The target is a MobA-like NTP transferase domain-containing protein from Bacillota.

Target sequence: MDIALIYMASGRGRRFGSNKLLYALNGRPLYQYGFIQLQEAARLLHRQEDMCCRLWVVSPYEEILDWCRKQGACVQKNSQAAEGMAASVRLGTACAGTAGAYAFFAADQPFIQGQTIVFFLRGFIRSGRSLGCMACGPRKGNPAIFLARYRPKLLALQGDTGGRQILRDHSEEVWYFSAAAEELQDIDTREDLKQALKML

Starting nanobody (both chains are numbered sequentially): QVQLQESGGGLVQAGGSLRLSCVASGRISDDDIMVWFRQAPGKERKFVAAIMDSETLYAESVKGRFTISRDNAKNTVHLQMNSLKPEDTAVYYCHSQRAKSGRQYWGKGTQVTVSS

The predicted pose of the binder on its target:
């Protein structure tokens, strides 16, 4: 099965006062933390005979696209990022083309580990379920994965909920991977950034 | 249907070691995800370690001190806990997720108390 890995680096962080993804966390821009881990996970999974992962980065920011392209990722500019999360999901799904599954990753989760991504993707495939997402207790979040039969629904998404609506509408088909709480933690405010520095 | 039973908990001094075991009543395979969680009094349940095939995953707070392992012949998963700290005090739960069905099973937990 080939899996499209879609790294969503389109968030602006309006409450952050500037582009949060470009803010340095311990000397490294926020968006790079998850990217490095995702690229490592893709490398580890590529060695398996029945998994082929292609990494796509969707962002309105040329700096992010340029850096990720130099790291070997496919990149796609998102000129509609201001319209919300659905635009990013639609574009990522479209530019990745036909795949057996579509997995979405947030660029503001600096503590996600590549090994966790490996467990998530391998566990999902082995689960036999058609949808999956990462969880910690009642909290659910990214990454999330959708089998190919959901491609039309991904392409039809509107508004700011992203793929979460599909997961809610088909909850009995969702496989949940329980992970450490810090791996689901995102950075939305400067306060979040200060707390993340203490965790490093 | 799988039932999980943890053992090996108890009272230990800081710096000490304990080995937890989780025995499954049904067959477990290399494909199944076996996980240890812990819950301190008044806190949410937190991830500790996971194993799938030979791959392992650890929470940052336990890396280098804890080791998860699996003995499929005995339907058992272990958690070796070294250099224990008072912060490790919790009820430790075994959790199984069947690869093919996605079904999840929880044990009843075993208490670990680390005194200074």
């Amino acid at each position: 099965m080939d899996i499209a890995l879609i790294y969503m680096a389109s968030g602006r962080g309006r409450r952050f006062g500037s582009n949060k993804l470009l803010y340095a966390l311990n000397g490294r821009p926020l968006y790079q933390y998850g990217f490095i881990q995702l690229q490592e996970a893709a490398r580890l999974l590529h060695r398996q005979e029945d998994m082929c992962c292609r990494l796509w980065v969707v962002s309105p920011y040329e700096e992010i696209l340029d850096w990720c392209r130099k790291q070997g990722a496919c990149v796609q500019k998102n000129s509609q990022a201001a319209e919300g999360m659905a635009a990013s999901v639609r574009l990522g799904t479209a530019c990745a083309g036909t795949a057996g599954a579509y997995a979405f990753f947030a660029a503001d989760q600096p503590f996600i580990q590549g090994q966790t991504i490996v467990f998530f993707l391998r566990g999902f495939i082995r689960s036999g379920r058609s949808l999956g997402c990462m969880a910690c207790g009642p909290r659910k979040g990214n990454p999330a994965i959708f089998l190919a039969r959901y491609r039309p629904k991904l392409l039809a998404l509107q508004g700011d909920t992203g793929g979460r609506q599909i997961l809610r509408d088909h909850s009995e088909e969702v496989w949940y991977f329980s992970a450490a709480a810090e791996e689901l933690q995102d950075i939305d405010t400067r306060e979040d950034l200060k707390q993340a520095l203490k965790m490093l | 249907q799988v039932q999980l039973q943890e053992s090996g908990g108890g009272l230990v001094q800081a710096g000490g070691s304990l080995r937890l075991s989780c025995v499954a009543s049904g067959r477990i395979s290399d494909d199944d995800i076996m996980v240890w969680f812990r819950q301190a009094p008044g806190k949410e349940r937190k991830f500790v370690a996971a194993i799938m095939d030979s791959e392992t995953l650890y929470a940052e707070s336990v890396k280098g001190r804890f080791t998860i392992s699996r003995d499929n012949a005995k339907n058992t998963v272990h958690l070796q806990m070294n250099s224990l700290k008072p912060e490790d005090t919790a009820v430790y739960y075994c959790h199984s997720q069947r690869a093919k069905s996605g079904r999840q099973y929880w044990g009843k937990g075993t208490q670990v108390t680390v005194s200074s």

All structures and binding effects described here are computed, and none has been measured.

## Trial 1: positions 33 and 57

What do I33Y and L57G do to the starting nanobody? Predicted affinity decreases sharply. The binder's Ile33, in CDR1, rests against the target's Trp175 and Phe177, while Leu57, in CDR2, covers target residues Gln115, Thr116 and Phe119. The variant cannot be placed reliably. Tyrosine may crowd the first patch and glycine may leave the second bare, but their effects cannot be separated.

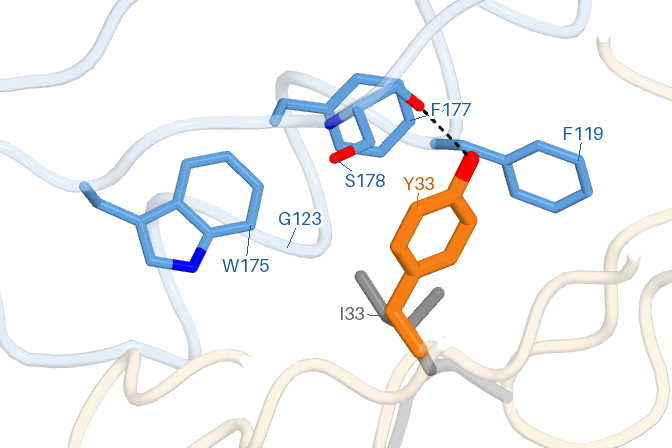
I33Y beside target Phe119, Trp175 and Phe177, with the old side chain gray, the new one orange and target residues blue. These views use one predicted model apiece and draw its polar contacts as dashes; the description keeps to bonds found in a majority of the models.

## Trial 2: positions 97 and 99

How do Q97I and A99L fare in CDR3? The modelled interaction gets much weaker, and its geometry becomes uncertain. In the incumbent, the best design so far, Gln97 hydrogen-bonds to the target's Trp175 and Tyr176 backbone. Binder Ala99 lies against target Arg126 and pairs backbone to backbone with Ser127. Isoleucine cannot make glutamine's side-chain hydrogen bonds, and leucine may be too bulky here.

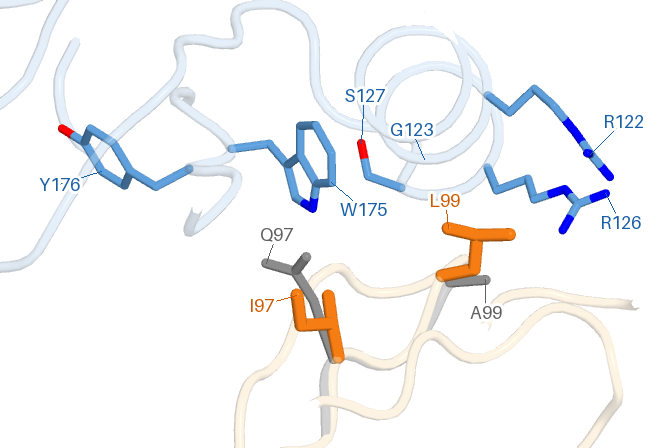
Q97I and A99L laid onto the earlier pose, near target Arg126, Ser127, Trp175 and Tyr176.

## Trial 3: positions 33 and 102

What follows from I33W with G102S? Computed binding goes down steeply. Tryptophan puts a double ring where Ile33 fits against the target's Trp175 and Phe177. Serine adds a side chain to a CDR3 glycine that only grazes target Ser127, Arg129 and Trp175. Either could cause crowding, though no dependable structure emerges to show it.

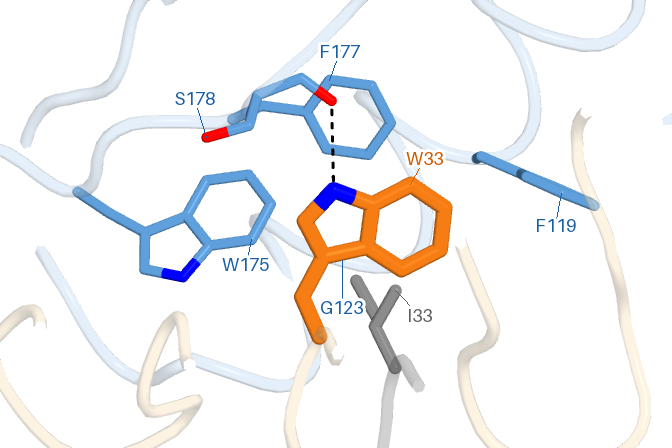
I33W with target Phe119, Trp175 and Phe177.

## Trial 4: position 52

What does M52S do on its own? The predicted effect is negative. Met52, in CDR2, spans the target's Phe119, Arg122 and Arg126, a helical surface offering an aromatic ring and the nonpolar stems of arginines. Serine is probably too short to cover it, although the variant's placement is unresolved.

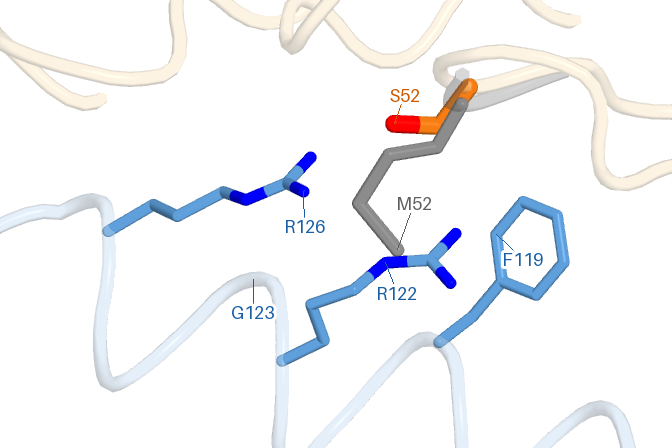
M52S facing target Phe119, Arg122 and Arg126.

## Trial 5: positions 51 and 56

How does CDR2 respond to I51L and T56D? Predicted affinity decreases. The binder's Ile51 only brushes target Phe119, and Thr56 is similarly marginal to Gln115 and Phe119. Such light contacts do not explain the loss, and the variant has no trustworthy pose. Replacing two beta-branched residues might alter the loop's shape.

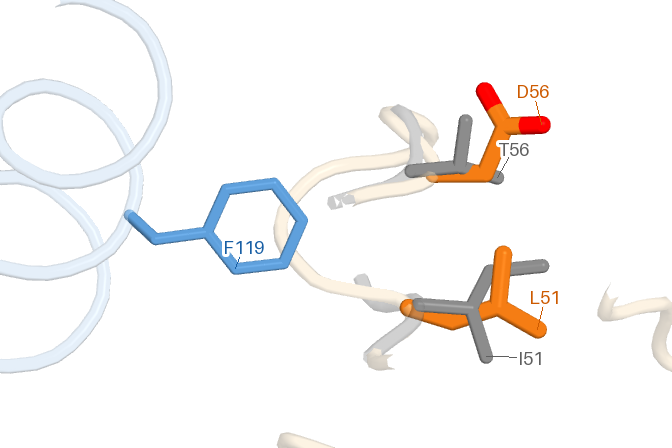
I51L and T56D laid onto the earlier pose, near target Phe119.

## Trial 6: positions 52 and 97

What happens when M52F accompanies Q97I? The predicted effect is strongly negative, with no clear binding arrangement. A rigid ring replaces the flexible methionine lying along target Phe119, Arg122 and Arg126, and the binder again gives up the glutamine that bonds to target Trp175 and Tyr176. Q97I is common to this trial and trial 2, which casts suspicion on it without isolating it.

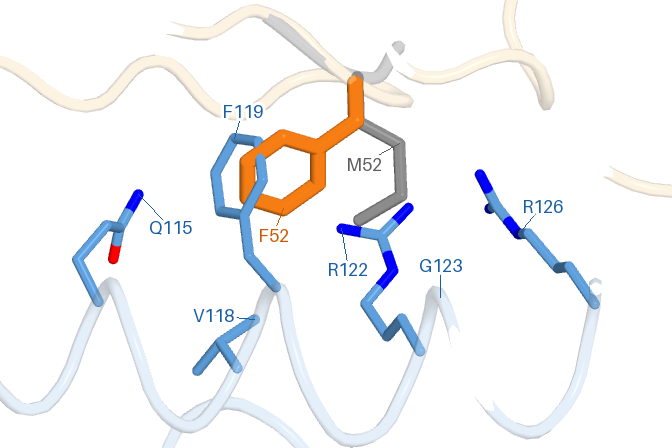
M52F laid onto the earlier pose, among target Phe119, Arg122 and Arg126.

## Trial 7: position 55

What is the effect of E55D in CDR2? Computed binding stays about level, so the starting design remains the incumbent. The shorter acid keeps its contact with target Phe119 and trades a hydrogen bond to Gln115 for a salt bridge with Arg122. Binder Met52 and Asp53 add packing against target Gly123 and Arg126, respectively, but binder Gln97 loses its packing on Trp175 and its bond to the Tyr176 backbone. Gains and losses appear to cancel.

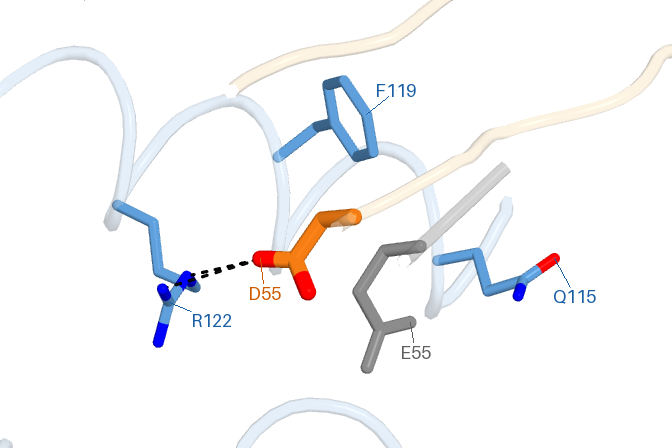
E55D with target Gln115, Phe119 and Arg122.

## Trial 8: positions 52 and 100

What comes of pairing M52Q with K100G? The modelled interaction gets much stronger, and this variant becomes the incumbent. Gln52 still lies against the target's Phe119 and Arg122, giving up Arg126 but adding a hydrogen bond to Arg122. Glutamine offers roughly methionine's reach, which serine lacks, with a polar tip.

In CDR3, Lys100 hardly meets the target, whereas Gly100 forms a backbone hydrogen bond with target Arg126, and binder Gly102 gains one with Ser127. Removing a positive charge near arginines and freeing the backbone may let the loop settle closer. The pair improves the prediction even though binder Asp53 loses its salt bridge to Arg122 and Gln97 its packing on Trp175. Neither mutation can take sole credit.

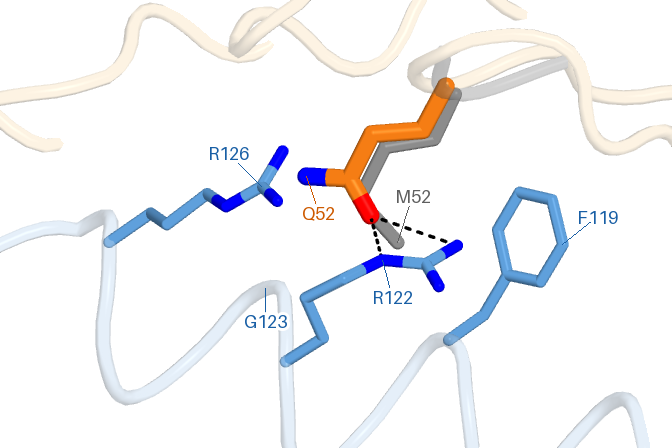
M52Q alongside target Phe119, Arg122 and Arg126.

## Trial 9: position 102

How does the incumbent respond to G102L? Predicted affinity decreases greatly, and the complex can no longer be modelled with confidence. The backbone of Gly102 hydrogen-bonds to the target's Ser127 and Arg129. This close approach probably depends on glycine's small size or its unusual range of backbone angles, and leucine has neither.

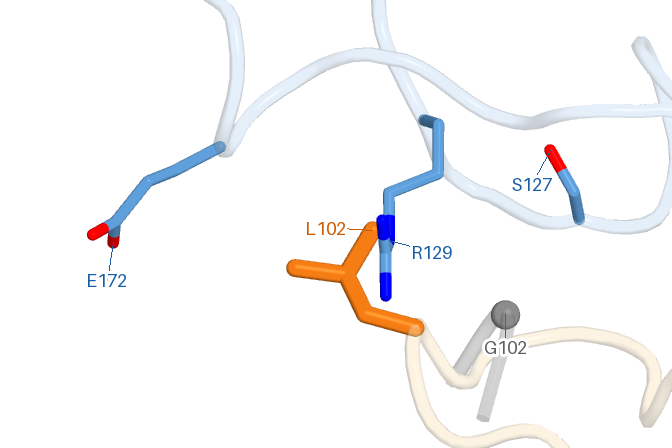
G102L laid onto the earlier pose, near target Ser127, Arg129 and Glu172.

## Trial 10: positions 31 and 103

What do D31E and R103D change? Computed binding goes up, and both mutations are carried forward. In CDR1, Glu31 stays against target Arg126 but lacks the salt bridge Asp31 makes. In CDR3, Asp103 forms a salt bridge with target Arg129, which Arg103 only skirts. Turning like charges into opposite ones is a plausible source of the gain, though it is not tested alone.

Elsewhere, binder Lys63 bonds to target Gln113 and binder Gln97 regains its packing on Trp175, while binder Gln104 loses a bond to the Tyr176 backbone.

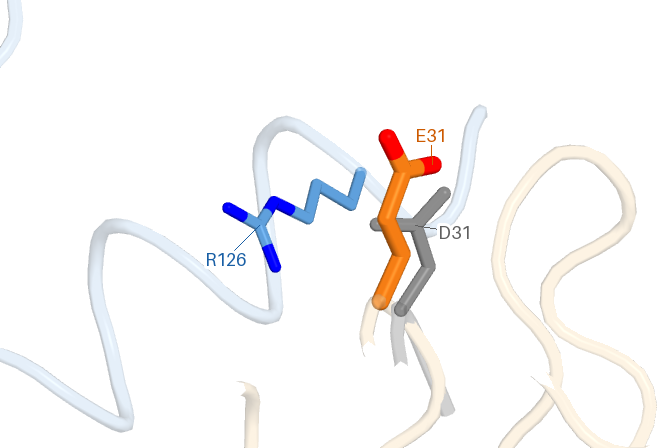
D31E next to target Arg126.

## Trial 11: position 55

What does E55D do in this changed background? The predicted effect is positive, making this the new incumbent. Both acids lie against target Phe119 and form a salt bridge with Arg122, and aspartate drops the hydrogen bond to Gln115, so the contacts do not explain the gain. The same mutation is neutral in trial 7, suggesting that its value depends on the surrounding residues.

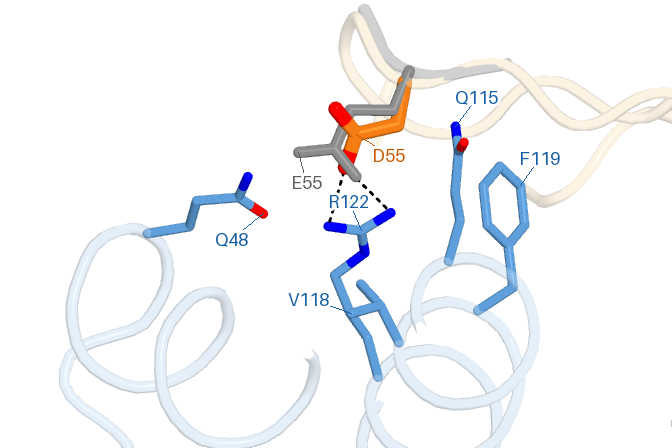
E55D amid target Gln115, Phe119 and Arg122.

## Trial 12: position 104

How does Q104L play out in CDR3? The modelled interaction gets weaker. Gln104 sits at the fringe of the target's Trp175 and Tyr176, and leucine makes no lasting contact. Binder Gln97 also loses its hydrogen bond and packing with Trp175, and Gly102 its bond to target Arg129. The glutamine may therefore help position the rest of the loop.

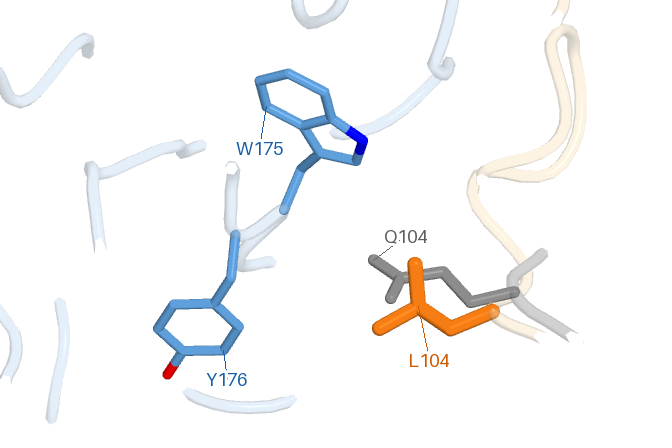
Q104L near target Trp175 and Tyr176.

## Trial 13: positions 50 and 55

What results from A50G with D55S? Computed binding goes down a long way. Without alanine's methyl group, binder position 50 scarcely reaches target Phe119. Ser55 still meets that ring, but offers target Arg122 a neutral hydrogen bond in place of a salt bridge. Binder Gly102 also loses its bond to target Arg129. Thinner packing and the missing charge could both contribute.

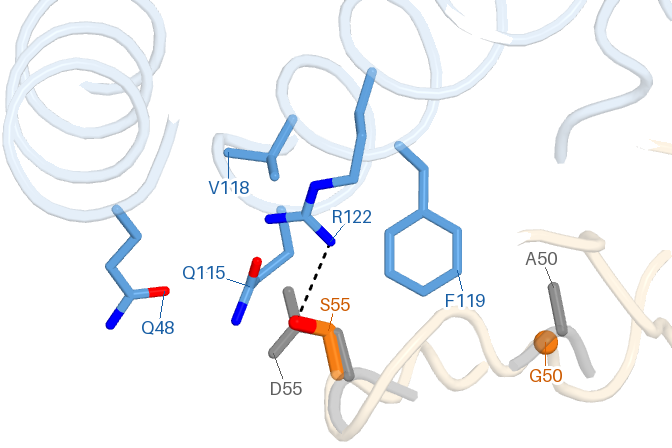
A50G and D55S around target Phe119 and Arg122.

## Trial 14: positions 57 and 98

Where do L57F and R98T leave the design? Predicted affinity decreases substantially. Phe57 keeps leucine's contacts with target Gln115, Thr116 and Phe119, but exchanges Phe177 for Gln113. In CDR3, Thr98 loses arginine's faint contact with target Ser127.

Binder Ile33 shifts from target Trp175 toward Phe119, framework Phe47 leaves target Ala179, and binder Asp53 loses its restored salt bridge to Arg122. The larger ring may unseat the binder, though R98T could share responsibility.

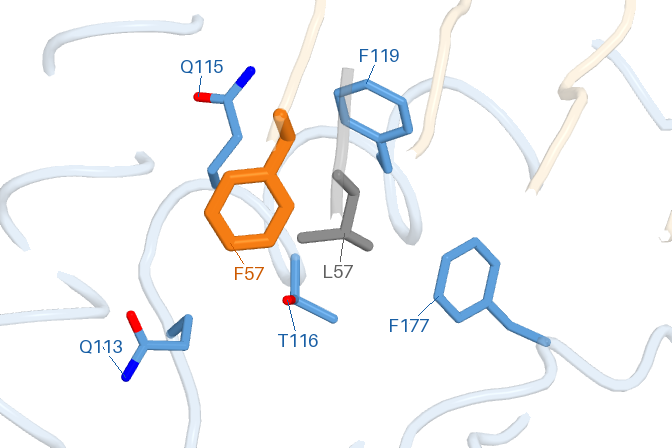
L57F against target Gln113, Gln115, Thr116, Phe119 and Phe177.

## Trial 15: positions 55 and 102

What is the outcome of D55E plus G102D? The modelled interaction gets far weaker. Glu55 keeps the contacts with target Phe119 and Arg122 and adds a hydrogen bond to Gln48, but it reverses the gain-producing mutation of trial 11. Asp102 forms a salt bridge with target Arg129 at the expense of glycine's backbone bonds to Ser127 and Arg129.

Binder Ser101 and Asp103 also lose their links to Arg129, and Gln97 its hydrogen bond to target Trp175. The new salt bridge seems to displace a better network.

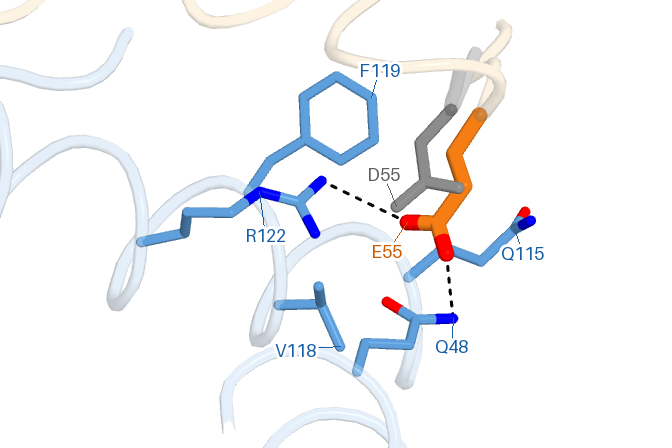
D55E with target Gln48, Phe119 and Arg122.

## Trial 16: positions 33 and 104

How do I33W and Q104Y perform together? The predicted effect is heavily negative, and the variant finds no convincing placement. Both add large rings near the target's Trp175, one where Ile33 also meets Phe177 and the other where Gln104 skims Tyr176. Crowding is plausible, and consistent with trials 1 and 3, but position 33 is never changed alone.

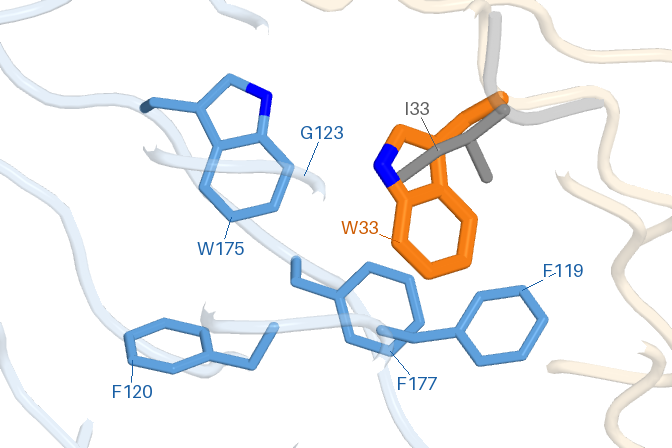
I33W laid onto the earlier pose, near target Phe119, Trp175 and Phe177.

## The resulting design

The best design overall comes from trial 11 and carries D31E, M52Q, E55D, K100G and R103D. Its interface is modelled with confidence, and its predicted affinity is far above that of the start.

Final sequence: QVQLQESGGGLVQAGGSLRLSCVASGRISDEDIMVWFRQAPGKERKFVAAIQDSDTLYAESVKGRFTISRDNAKNTVHLQMNSLKPEDTAVYYCHSQRAGSGDQYWGKGTQVTVSS

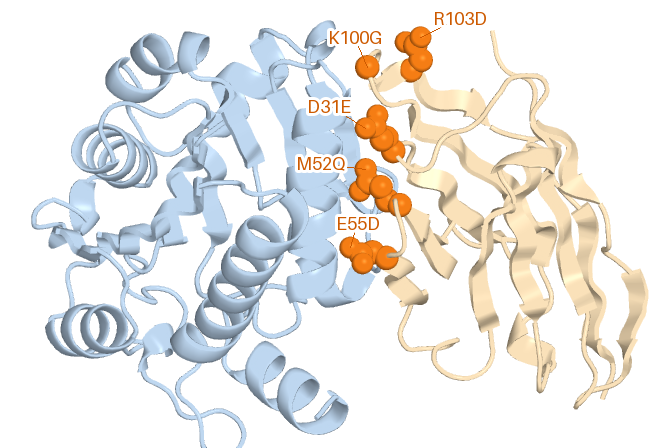
The whole final complex, with the target pale blue, the binder pale orange and the changed side chains as orange spheres.

## What this target wants

The predictions favor modest nonpolar side chains on the target's aromatic patch: binder Ile33 against Trp175 and Phe177, Ala50 against Phe119, and Leu57 across Phe119 and Phe177. Framework Phe37 and Phe47 cover target residues 178 to 180, though neither is varied.

Around the target's arginines, they favor acids and polar groups with enough reach: binder Gln52 and Asp55 at Arg122, Asp53 at Arg122 and Arg126, Glu31 against Arg126, and Asp103 at Arg129. In CDR3, they favor glycines at 100 and 102, whose backbones bond to target Arg126, Ser127 and Arg129, along with glutamines at 97 and 104 near Trp175.

The clearest things to avoid, from single mutations, are serine at binder position 52 and leucine at 102 or 104. Paired mutations also caution against aromatic rings at 33, 52 or 57, glycine at 50 or 57, isoleucine at 97, and salt bridges gained at the cost of CDR3's backbone hydrogen bonds.